Designing a nanobody against archease

The surface this nanobody covers on archease from Ictalurus punctatus is mostly loops, edged by helices, and mixes hydrophobic side chains with charged groups and exposed backbone.

Target sequence: MNDRELDLTEAQKAIKAKYPAINKKYEYLDHTADVQLHSWGDTLEEAFEQCAMAMFGYMTDTETVEPIDTIEIESEGDDLESLLFHFLDDWLFKFSADAFFVPREVKVLQLDRMRFTIRSIGWGEEFNLAKHPQGTEVKAITYSAMQICDKEKPEIFAIIDI

Starting nanobody: EVQLVESGGGLVQPGRSLTLSCAASGFTVGTYGMGWYRQAPGKQRELVALIAMGQTLYADSVKGRFTISRDNAKNSIYLQMNSLRPEDTALYYCAKLRPFAKALEPDAVDYWGQGTQVTVSS

Computed backbone of the complex, before any changes:
């Protein structure tokens, strides 16, 4: 529970008011020294999207991000778990090392369960310390306690290394 | 208990260099936003340099002259100050930022060091 209001600048408030509020379908769970992401959705695709947004939401306030640029990413794996790992890792790479891109929204365009490929797009902008609040740096995705449930309530548990 | 201990300040002539150090304890430097701030006599405390999220941010007045760096093995940050000018004279503070704070906001800093004086004069 957050007992304090988030302290936004006037510029950050203006961006937030300009765009629809983000519908978050994720939460952070306590896990010793790491953070466990828990995301869900009406579809497995949405659970993947929300897991990516949970990861970025730990690093910054995604409501301060303007959706003025797009990046498409294609990821692959050998099963659903490695597909999720590479999906998150490929998005993290775009933020940490490549374009310094932070999405306001990630959408899965295609999730192929037979080939274990995923094509996704993000709307966002370059991360800028002068504009975007700095959260906690995510250093790596892990396979520890990773769960992908594709039944009545699609949901994902993934631990990130901070 | 979080502690930040600055060192390396002193009196130097214009055009000379100094390296400030900040040793941190009670948390891991690489996990949080860290920065150097300064306060000149009669002025408000201002951001000098920030390191976070694989990026650095510098005040315009120090770009190209100052470099912030981080040594995770020593749990420390540094400020290399080159080509010092009299207007760089200030008390320099090491700072740890609150998660999700913007560095330029008045309450962005979680913990301050005690400060180390840098004086640039003939």

All structures and outcomes here come from computation, not from experiment. Numbering runs sequentially along each chain. Each trial alters the template, meaning the best design so far.

1. Problem: After replacing T with I at position 31, M with F at 53 and K with G at 102, does the binder hold the target more or less avidly? Solution: Less avidly, by prediction, so the template stays. In CDR1, I31 gains a backbone hydrogen bond with target E137, as G102 in CDR3 does with target D7. In CDR2, F53 keeps methionine's partners, while binder L57 loses target L129. The rigid ring may fit less comfortably, but no replacement can be blamed individually.

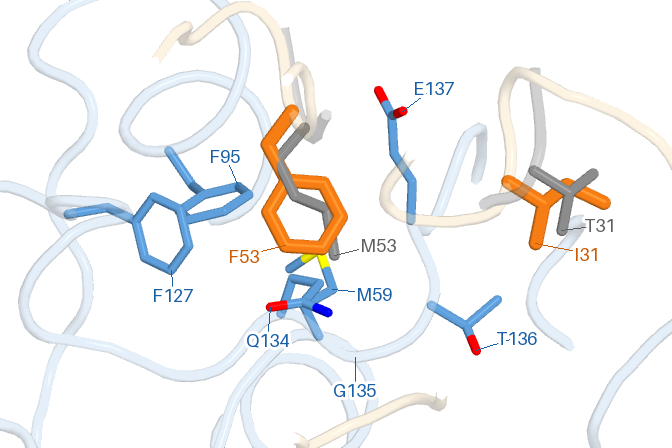
M to F at 53 and T to I at 31, with old side chains gray, new ones orange, and target residues including M59, F127 and E137 blue. Here and below, any dashes link polar atoms that lie close in one sampled model; the discussion ignores those that don't recur across predictions.

2. Problem: Does E to A at position 105 enhance binding? Solution: No, predicted binding is about the same, and the template stands. Neither side chain at this CDR3 position touches the target steadily, which may explain why the charge is dispensable.

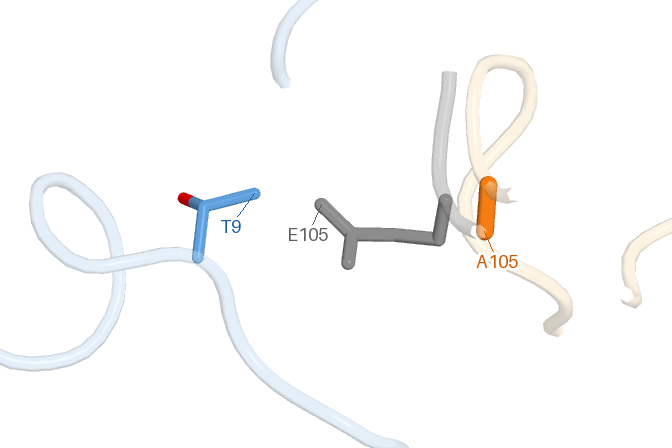
E to A at 105, with target T9.

3. Problem: Does a variant with M to T at position 53, Q to I at 55 and L to V at 57 bind less well than the template? Solution: Yes, it is predicted to bind far less well and is dropped. In the template's CDR2, M53 rests against target M59, F95 and F127, Q55 hydrogen-bonds to the backbone of target F127, and L57 covers target L129 and A130. The variant cannot be placed reliably. Isoleucine cannot make glutamine's side-chain bond, and the shorter neighbours may leave gaps.

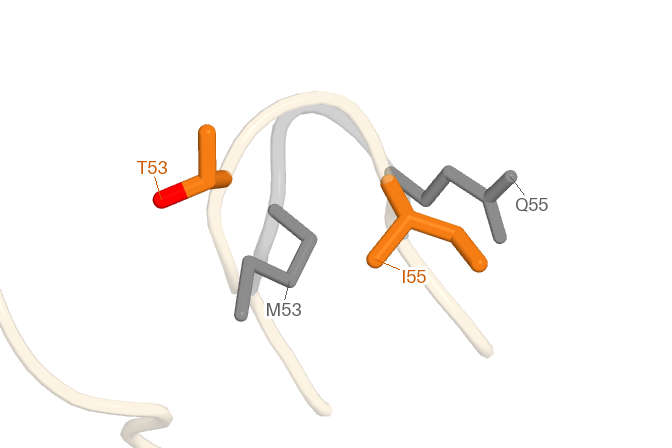
M to T at 53 and Q to I at 55, with the old binder laid onto the new pose.

4. Problem: How should E to L at position 105 rank against the template? Solution: About level in computed binding, so it is not kept. Leucine reaches target D7, where glutamate had no lasting partner. Elsewhere, binder T31 and K102 gain hydrogen bonds while binder R98 loses its bond to target Q134, perhaps an even trade.

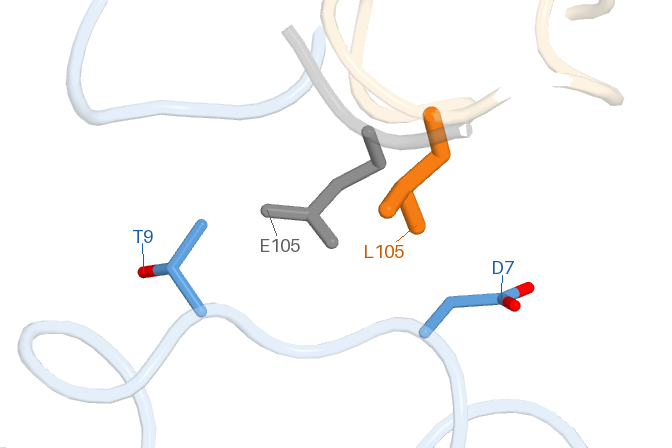
E to L at 105, with target D7 and T9.

5. Problem: What happens when the binder carries E to H at position 105? Solution: Binding is expected to stay level, and the template is unchanged. Like glutamate, histidine finds no steady partner, suggesting that this position lies at the margin of the interface.

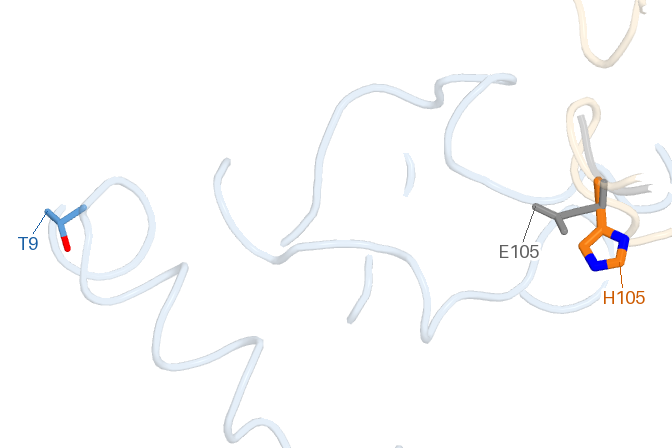
E to H at 105, with target T9.

6. Problem: Might M to L at position 53 make this a weaker binder? Solution: It is predicted to be stronger, in fact, and becomes the template. Leucine keeps target M59, F127, Q134 and E137, while methionine's contacts with target F95, G135 and T136 drop away in this comparison. Contacts alone do not explain the gain; a compact, less flexible hydrophobic side chain may settle more easily into this patch.

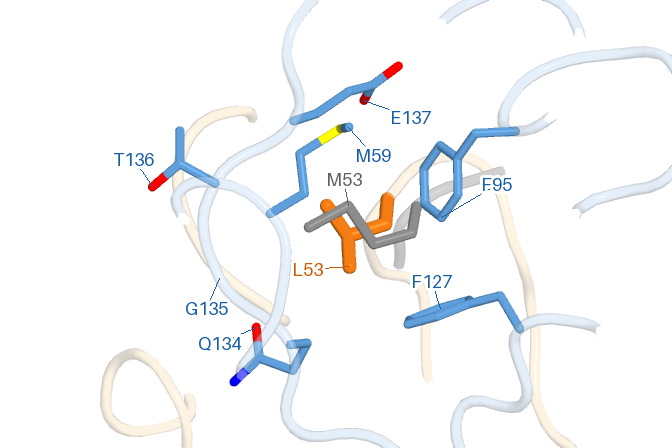
M to L at 53, with target M59, F95, F127, Q134 and E137.

7. Problem: After F to T at position 100, is binding more or less avid? Solution: Far less avid, as modelled, so phenylalanine stays. In CDR3, binder F100 lies against target Y58, T60, D61, P133 and G135 and shares a backbone hydrogen bond with target Q134. With threonine, no dependable arrangement emerges. In this template, the small side chain apparently offers nothing to make up for the ring's packing.

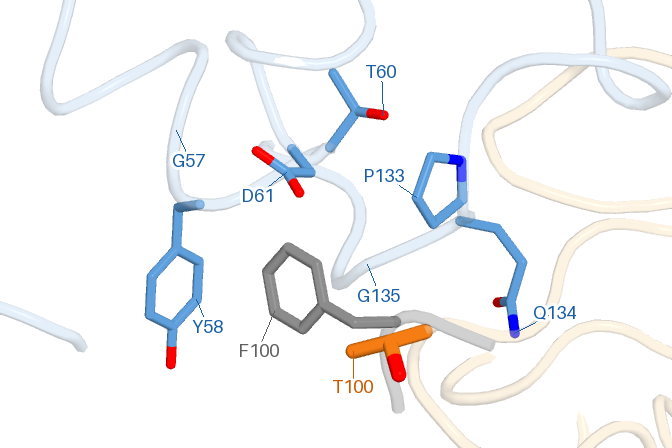
F to T at binder position 100, with target Y58, T60, D61 and Q134.

8. Problem: Does L to A at position 57 enhance binding? Solution: No, computed binding is essentially unaltered, and leucine remains. Leucine covers target L129 and A130, whereas alanine only grazes L129. That packing may be dispensable, or offset by new contacts between binder F100 and target L6 and D7.

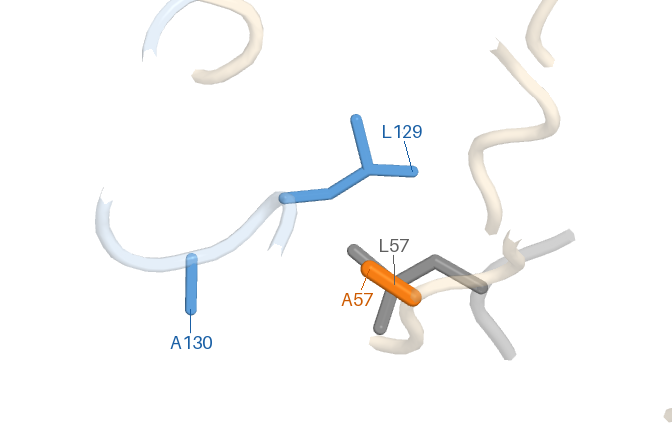
L to A at 57, with target L129 and A130.

9. Problem: Does the variant with A to Y at position 101 bind less well than the template? Solution: Yes, predicted binding falls, and it is set aside. This CDR3 alanine skims target P133 and Q134. Tyrosine instead makes backbone hydrogen bonds with target R4, E5 and L6 and touches target D7, while binder L57 loses target L129. Accommodating the bulky ring may cost more than the new bonds repay.

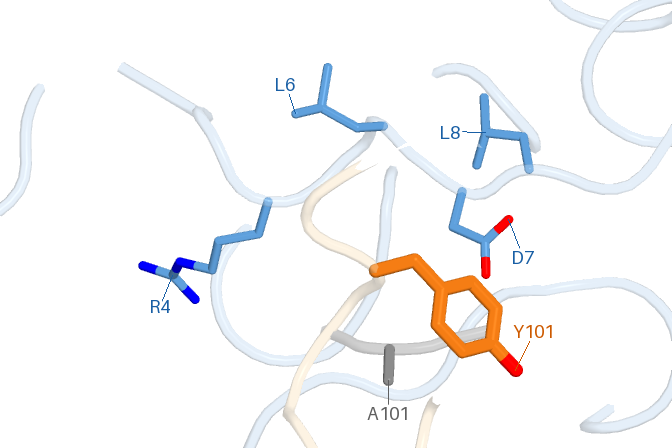
A to Y at 101, with target R4, L6, D7 and L8 and the old binder laid onto the new pose.

10. Problem: Where does a variant with P to L at position 99, A to V at 101 and K to N at 102 rank? Solution: Slightly above the template in predicted binding, so all three CDR3 replacements carry forward. L99 meets target G135, where proline only brushed target Q134, and V101 touches as lightly as alanine did. K102 leaned on target K131; N102 hydrogen-bonds to the backbone of target A130 and K131 and contacts target T9. A neutral amide may suit that lysine's surroundings better, though the credit cannot be divided.

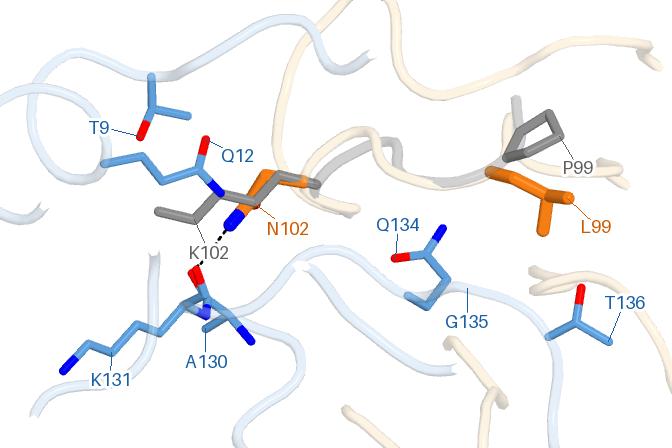
K to N at 102 and P to L at 99, with target T9, A130, K131 and G135.

11. Problem: What happens with G to K at position 30, L to R at 53 and L to Y at 57? Solution: Predicted binding deteriorates sharply, and the template holds. Beforehand, G30 in CDR1 just reaches target E137, L53 sits against target M59, F95 and F127, and L57 meets target L129 and A130. The variant has no trustworthy placement. Arginine's charge in a hydrophobic patch is a plausible cause, but the added bulk at 30 and 57 could also matter.

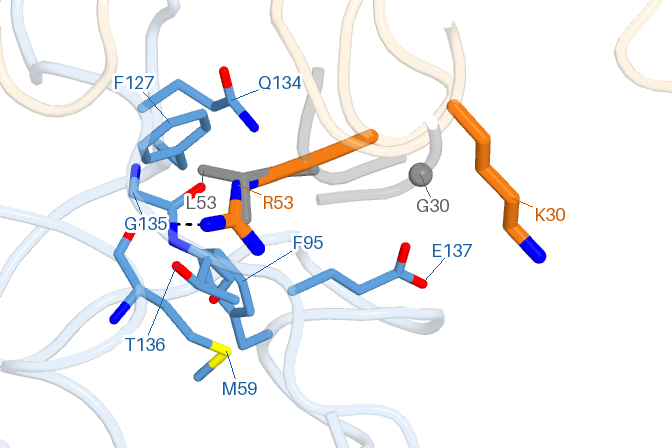
L to R at 53 and G to K at 30, with target M59, F95, F127 and E137.

12. Problem: Would F to D at position 100 weaken the binder? Solution: No, it is computed to be roughly equivalent, and the template stays. Aspartate gives up the ring's packing on target Y58, T60 and G135, but keeps the backbone bond to target Q134 and forms a salt bridge with target R4. That charge pair may compensate as threonine could not, although the surrounding loop has also changed since trial 7.

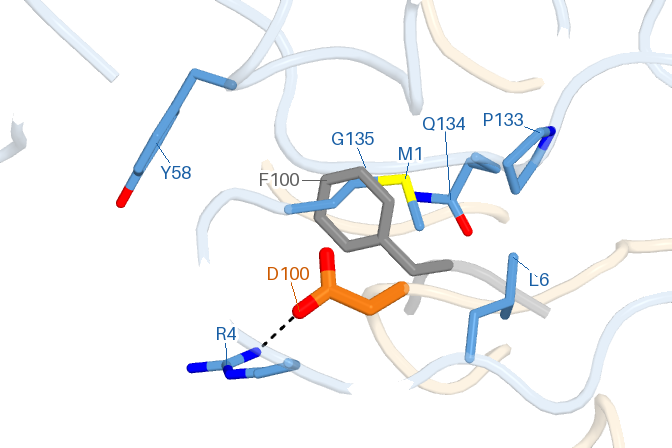
F to D at binder position 100, with target M1, R4, Y58 and Q134.

13. Problem: After T to H at position 31, does the binder hold on more or less avidly? Solution: More avidly, the prediction says, making this the template. Threonine scarcely reaches target G135 and T136. Histidine lies against target T136 and I162, with a backbone hydrogen bond to the former and a bond to the backbone of the latter. Its polar ring seems to supply both reach and a bonding group.

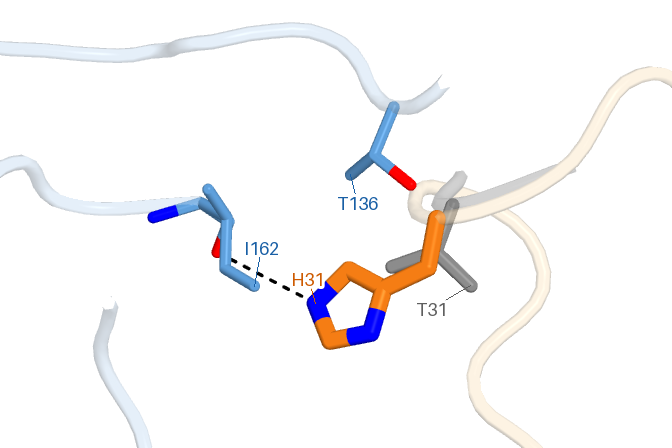
T to H at 31, with target T136 and I162.

14. Problem: Does E to H at position 105 enhance binding in this template? Solution: No, modelled binding hardly moves, so glutamate stays. Histidine exchanges contact with target T9 for target D7. Binder L99 gains a hydrogen bond to target N2 while binder H31 and Q55 lose bonds to the target backbone, changes that may cancel.

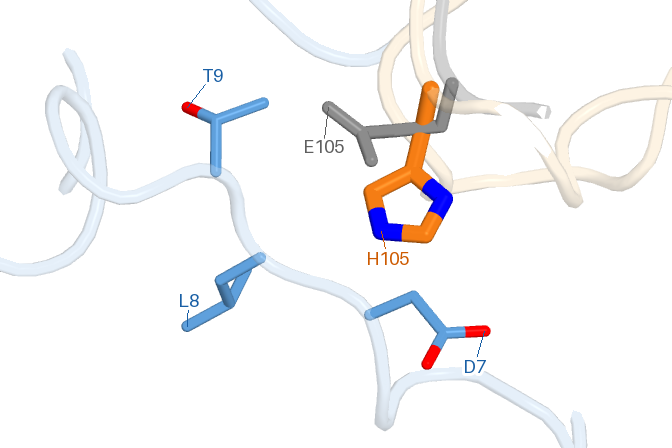
E to H at 105, with target D7, L8 and T9.

15. Problem: Does the variant with A to S at position 103 bind less well? Solution: No, it is expected to bind about as well, and the template is retained. This CDR3 alanine only brushes target L129 and Q134, and serine's hydroxyl finds no regular partner on the target, so little seems to be at stake.

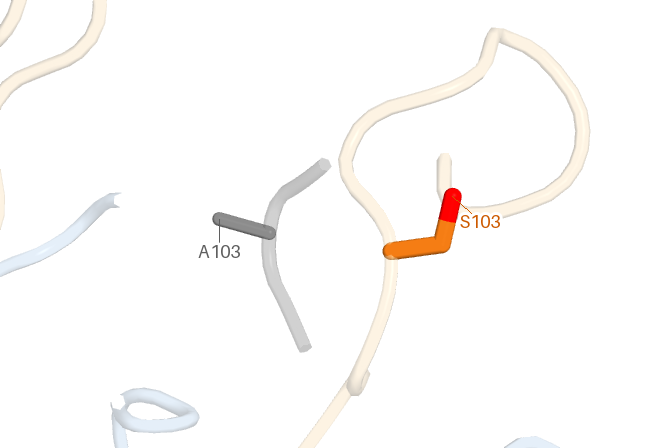
A to S at 103, with the old binder laid onto the new pose.

The best design is the template from trial 13, predicted to bind far better than the start, with a confidently modelled interface. It carries T to H at position 31, M to L at 53, P to L at 99, A to V at 101 and K to N at 102.

Final sequence: EVQLVESGGGLVQPGRSLTLSCAASGFTVGHYGMGWYRQAPGKQRELVALIALGQTLYADSVKGRFTISRDNAKNSIYLQMNSLRPEDTALYYCAKLRLFVNALEPDAVDYWGQGTQVTVSS

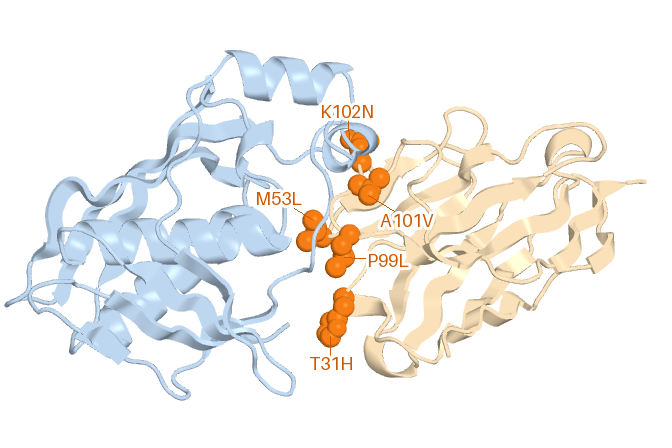
The final complex, with the target pale blue, the binder pale orange and side chains that differ from the start as orange spheres.

What does this target want from a binder? The predictions favor engaging the target loop from F127 to E137 with all three CDRs. The clearest preferences are leucine at binder position 53, against target M59, F95 and F127, and histidine at 31, against target T136 and I162. Binder Q55, R98 and F100 add hydrogen bonds along that loop. Binder position 100 suits phenylalanine, or in the later template an aspartate paired with target R4, while binder L99, V101 and N102 help slightly as a group.

The replacements tried at 103 and 105 make little difference, as does alanine at 57. The predictions disfavor threonine at 100, tyrosine at 101, and the combinations that put phenylalanine, threonine or arginine at 53.